# Editing a nanobody against a UPF0033 protein

The target was a UPF0033 domain-containing protein from Sulfolobaceae.

Target sequence: MEELNLLDLECPEPFMRVAAKLMKMKEGKLKVTFRDPKCDEMIMEAVKLMDCKVLEHSSNNGTFTLVLEKSNAPGNENKVQELGGC

Starting nanobody, numbered sequentially along the chain: EVQLVESGGGLVQPGGSLRLSCAASGVTSSNYIMGWFRQAPGKGREFVATHTRSSSGTRTNYADSVKGRFTISRDNAGNSVYLQMNSLRAEDTAVYYCLFLYVNYGRRPYVGLYWGQGTQVTVSS

The two are predicted to dock like this:
């Protein structure tokens, strides 16, 4: 299982790194660790936009752990999603 | 709204070169990934190359099958990304799709993923 340690990166960089990695992957599992809650929301949207499966999504002491599974390249469909807000 | 238009495909002999272009309009974000995927007949879509721009600068990434032969670049003055394809092989034959993924942080933050319509590249002797 590949791993991305993004604990020392600030938003939006964890999102950009996860998105780029998922685009390159053909298939497999990816474990991601990061800290910024705003990036959690962005990463979850990237996962949705790229049709990846979430196997684990948890947080502990401000550290988020995300385990993703990719089985296909992204679809050929334009997608826009407003991120959650206040 | 973002719109993507690919061009530059065609028929070329093995060992030849082509340059693909993807013109984007409506781009307003400084955080994005632009890139290329390809799909050969009867096969799934395959990653080719990406150009990522973010607060940490720019990064490029390539599929192993194209490293050293393909170069992705962006026009600093315009809204275009290019894929220079050298030393083309029969297995590079595919429809090449431009991709644009971005995040916007303004008052209404959002993320978008856009695809072009594709341009055919055929490498045949």

Every structure and binding outcome here was computed, with mutants judged on their predicted interfaces rather than by measurement.

## 1. I33V

The I33V edit, in CDR1, came out ahead in the prediction and became the parent sequence. Isoleucine had rested against M16, A19, A20 and M23 on a target helix. Valine, one carbon smaller, gave up only A19, while the binder's T50 and T52 gained contacts with target M23 and M16. The smaller side chain may have let CDR2 settle closer.

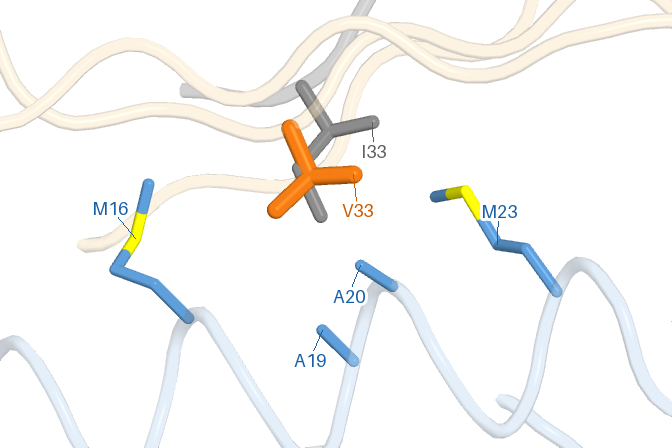
I33V beside target M16, A19, A20 and M23, with the old side chain gray, the new one orange and target residues blue. Throughout, dashed lines are the polar contacts of just the one model drawn; the description keeps to bonds found in a majority of the models.

## 2. R108H

R108H, in CDR3, left predicted binding about unchanged and was not kept. Arginine had formed a salt bridge with target E82, whereas histidine found no lasting partner. That charge pair apparently contributed little.

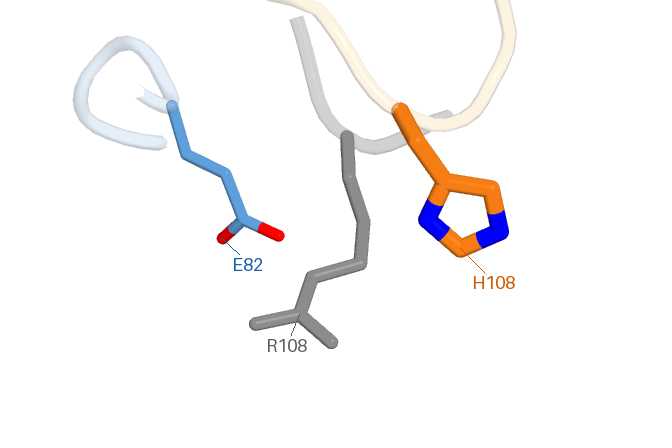
R108H with target E82.

## 3. S54G and V111G

Together, S54G in CDR2 and V111G in CDR3 were predicted to diminish binding sharply. Serine had hydrogen-bonded to target E13. Valine had nestled among target F15, E45, L49 and L83, its backbone bonded to Q81. The mutant could not be placed reliably on the target, and either lost side chain might have been responsible.

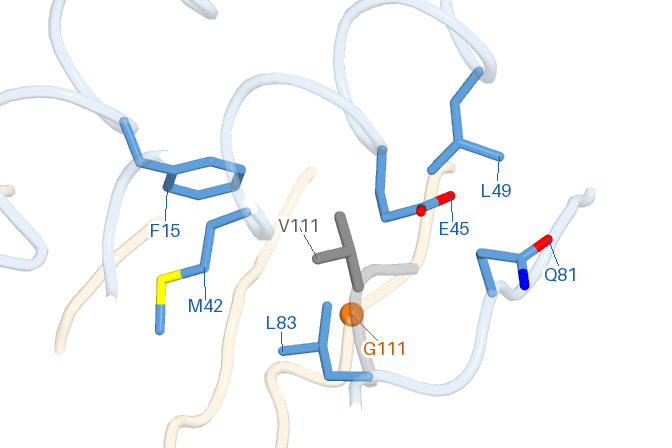
V111G laid onto the earlier design's pose, with target F15, L49, Q81 and L83.

## 4. V33L, T50W and V111R

Combining V33L, T50W and V111R gave about the same predicted binding, so the parent sequence stayed. The nanobody docked differently, however. Its residue 33 moved from the target's M16–M23 stretch to F15 and M42, residue 50 from M23 to E41, M42 and E45, and residue 111 to M23 and M50. The tie therefore said little about how these larger side chains would fit the original pose.

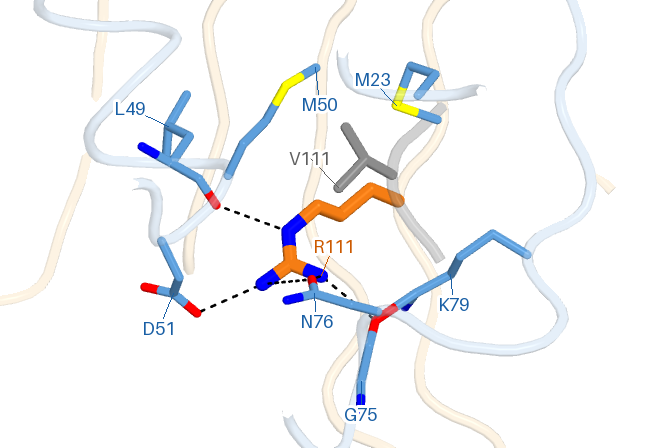
V111R with the old binder laid onto the new pose, near target M23, L49 and M50.

## 5. T52I

With T52I in CDR2, the nanobody was predicted to bind more tightly, and the edit was carried forward. Threonine had touched target M16, and isoleucine extended that contact to R17 and A20. Replacing a hydroxyl with more hydrocarbon probably suited this largely nonpolar helix face, where even arginine offers a greasy stem.

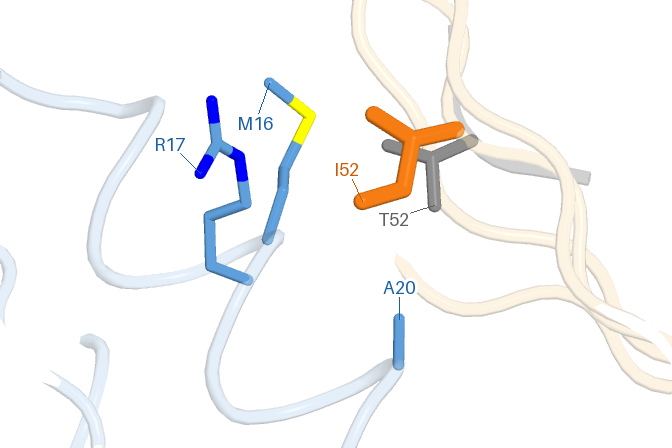
T52I against target M16, R17 and A20.

## 6. Y110H

The CDR3 edit Y110H came out far behind in the prediction. Tyrosine had lain against target V80, but histidine only grazed E45. The binder's framework contacts also changed: F37 traded target P74 for G84, and R45 traded N76 for E82. The larger ring may have helped hold the target's C-terminal segment in place.

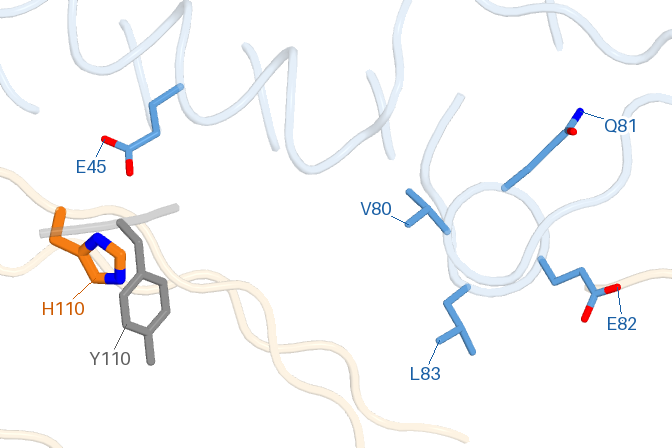
Y110H with target E45, V80 and E82.

## 7. N31T, G57S and V111I

N31T, G57S and V111I were jointly predicted to boost binding, and all three entered the parent sequence. In CDR1, residue 31 kept target P12 and exchanged M16 for F15. In CDR2, serine added a hydrogen bond to target E13 where glycine had made no stable contact. I111 retained the backbone bond to target Q81 and added packing against A46 and Q81, though not F15. Fuller nonpolar packing and the new bond were both plausible contributors, but no edit was tested alone.

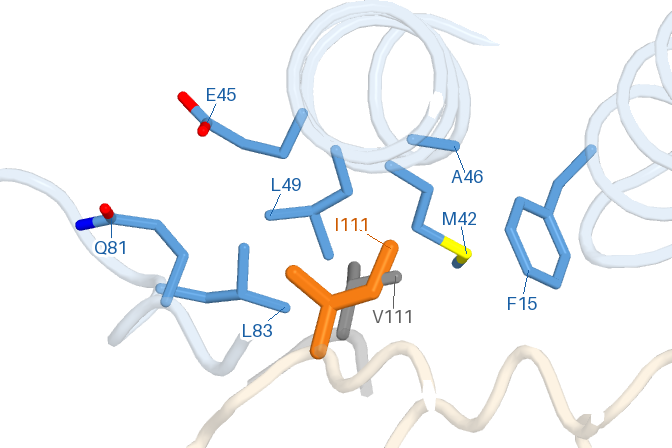
V111I among target F15, E45, A46, L49, Q81 and L83.

## 8. L113Y

The mutant carrying L113Y in CDR3 was predicted to bind more weakly. Like leucine, tyrosine touched target L49 and kept a backbone hydrogen bond with K79. It also reached M50, but the binder's I111 lost target E45 and its Y105 lost L83. The bulky ring may have gained contact at its neighbors' expense.

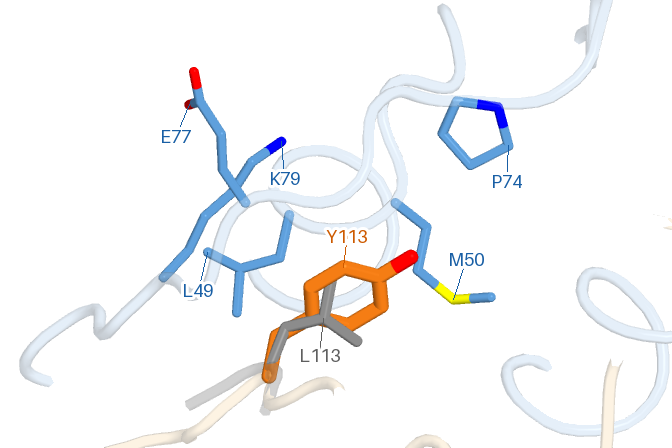
L113Y beside target L49, M50 and K79.

## 9. Y32V and L113T

Pairing Y32V in CDR1 with L113T made little difference to predicted binding, and the pair was not adopted. Residue 32 only brushed target M16 in either form. T113 preserved leucine's contacts with target L49 and K79 and added a hydrogen bond to the K79 backbone. A compact side chain seemed acceptable here, although the extra bond brought the pair no evident gain.

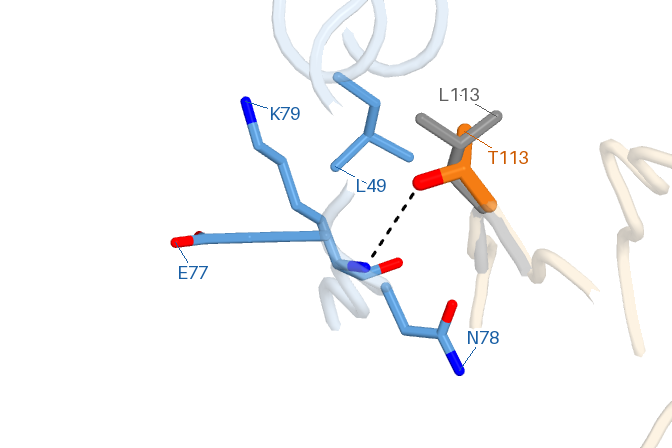
L113T beside target L49 and K79.

## 10. S57E, Y110K and I111G

The mutant with S57E, Y110K and I111G fell far behind in the prediction. E57 lost serine's bond to target E13, itself an acidic residue. K110 left target V80 for E45, and G111 scarcely touched the site isoleucine had filled. The pose shifted as well. Charge repulsion and lost nonpolar packing could each have hurt, and their effects could not be separated.

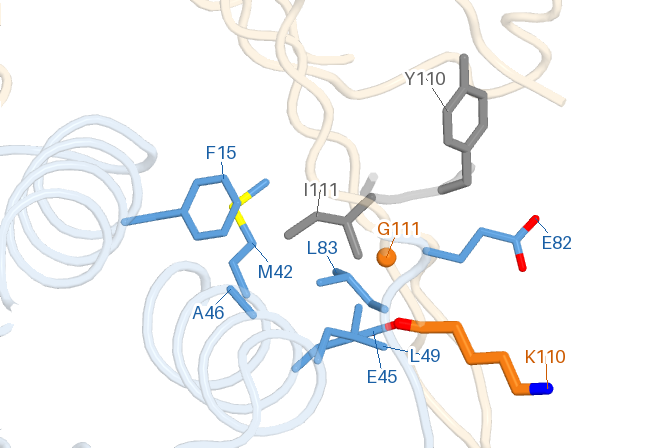
I111G and Y110K with target F15, E45, L49 and L83.

## 11. G112Y

G112Y, in CDR3, was predicted to diminish binding. Glycine had only skimmed target L49, K79 and V80. Tyrosine packed against V80, while the binder's Y105 lost target L83. Because residue 112 lay between residues whose backbones bonded to the target, glycine's small size or flexibility may have mattered more than added contact.

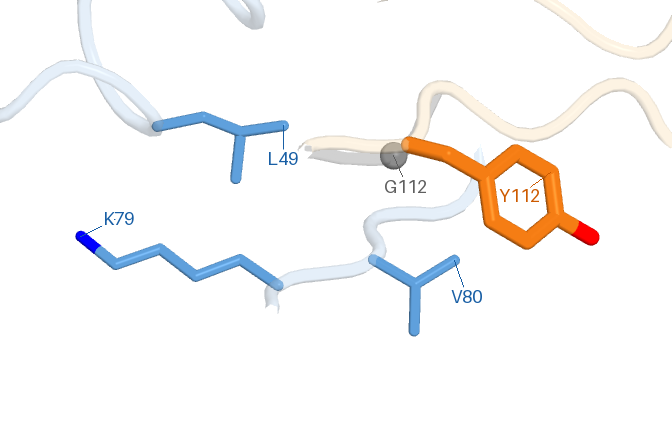
G112Y near target L49, K79 and V80.

## 12. R53V, S57K and G112V

A mutant combining R53V, S57K and G112V was predicted to bind far more weakly. In CDR2, residue 53 lost its faint touch on target M16, and K57 replaced the E13 hydrogen bond with a positive charge close to target R17. V112 made only glancing contact with target K79. Repulsion and a less adaptable CDR3 backbone were both possible causes.

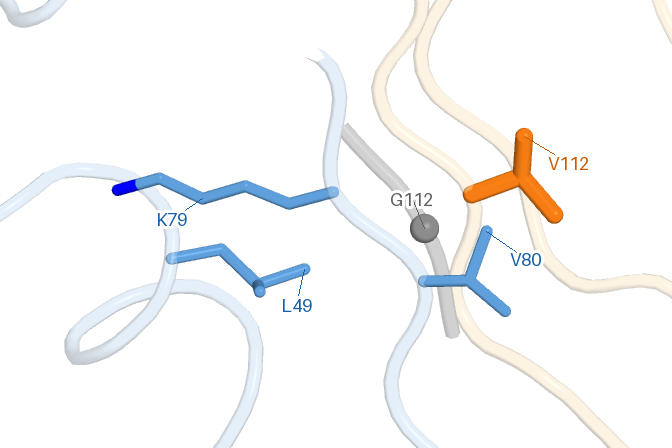
G112V near target L49, K79 and V80.

## 13. V33I

Restoring isoleucine with V33I put the mutant far behind in the prediction. Both side chains touched target M16, A19, A20 and M23, so those contacts did not explain the drop. The binder's T50, however, lost target A20 and M23. As in the first mutant, valine appeared to leave CDR2 more room against the helix.

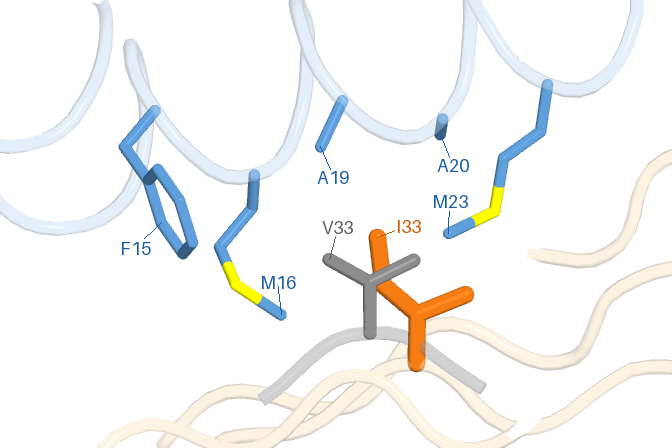
V33I against target M16, A19, A20 and M23.

## 14. Y32V and L99N

Y32V together with the CDR3 edit L99N came out ahead in the prediction, and both joined the parent sequence. Residue 32 still just grazed target M16, and asparagine largely gave up leucine's packing on target M23. The binder's S54 gained packing on target E13, while S57 lost its bond there. These contacts offered no clear explanation. The earlier tie involving Y32V hinted at a role for L99N, but neither edit was isolated.

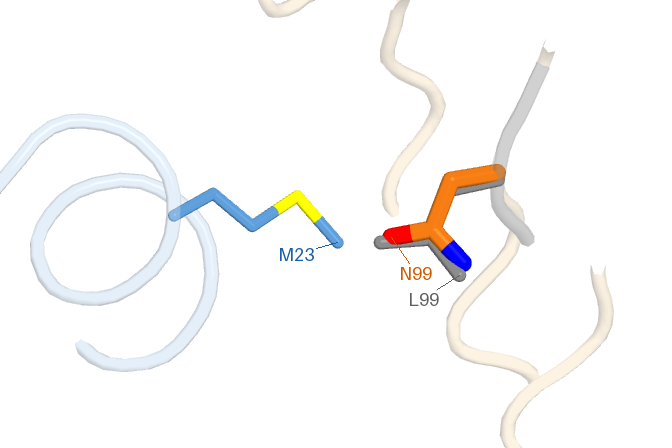
L99N beside target M23.

## 15. R108S

Predicted binding held about level with R108S, so arginine stayed. Serine lost the salt bridge to target E82 and formed no persistent contact in its place. As with histidine, the bridge looked dispensable, perhaps because water competes well for such charges.

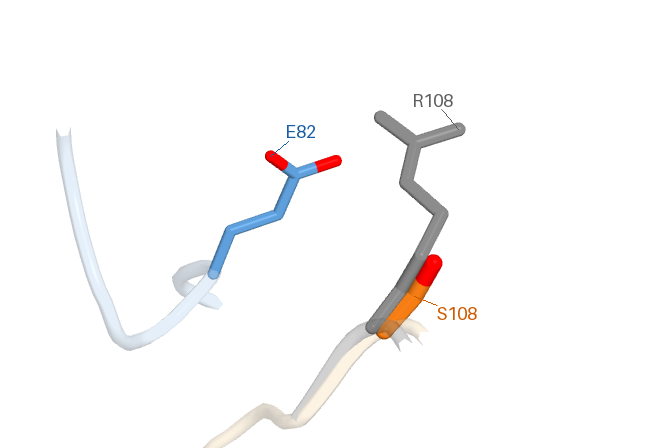
R108S with target E82.

## 16. T50S, V103L and Y114D

T50S, V103L and Y114D were together predicted to diminish binding greatly. S50 lost threonine's contact with target M23 and retained only a trace of A20. In CDR3, L103 touched target F15 and M42 just as valine had. D114 hydrogen-bonded to target N78 but lost tyrosine's packing on V80. Reduced nonpolar contact was a plausible cause, though no single edit could be blamed.

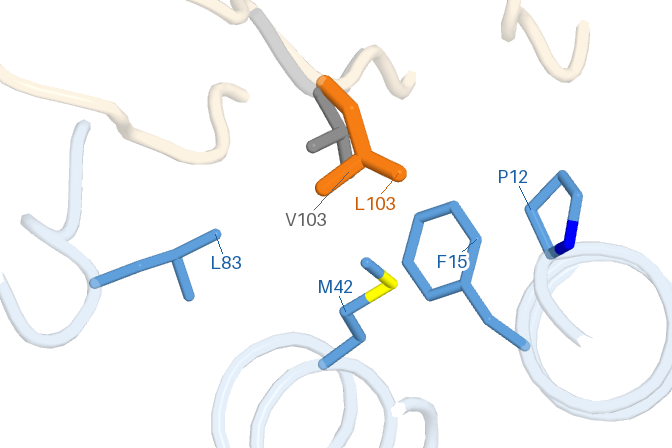
V103L with target P12, F15, M42 and L83.

## The final design

The best design overall was mutant 14, carrying N31T, Y32V, I33V, T52I, G57S, L99N and V111I. It had a confidently modelled interface and was predicted to bind far more tightly than the starting nanobody.

Final sequence: EVQLVESGGGLVQPGGSLRLSCAASGVTSSTVVMGWFRQAPGKGREFVATHIRSSSSTRTNYADSVKGRFTISRDNAGNSVYLQMNSLRAEDTAVYYCNFLYVNYGRRPYIGLYWGQGTQVTVSS

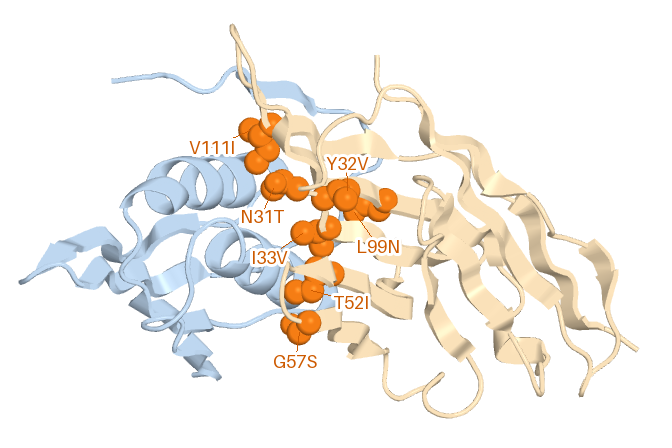
The final complex, with the target pale blue, the binder pale orange and side chains that differ from the start as orange spheres.

## What this target wants from a binder

The predictions favored closely fitted, mostly nonpolar side chains along the target helix from F15 to K24. The clearest preferences were binder valine over isoleucine at 33 and isoleucine over threonine at 52. Binder T50 and the framework's F37 and F47 also covered this helix, with S54 hydrogen-bonding to target E13.

The other main surface involved CDR3. Binder V103 lay on target F15 and M42, and I111 sat among F15, A46, L49 and L83. Backbone hydrogen bonds ran from binder residues 109, 111, 113 and 115 to the target's N78–L83 segment. Here the predictions favored tyrosine at 110, glycine at 112 and leucine over tyrosine at 113. The salt bridge from binder R108 appeared optional.

The edits to avoid, by these predictions, were isoleucine at 33, histidine at 110 and tyrosine at 112 or 113. Glycine at 111 and a charge of either sign at 57 also deserved caution, although each appeared only in combinations that fell behind.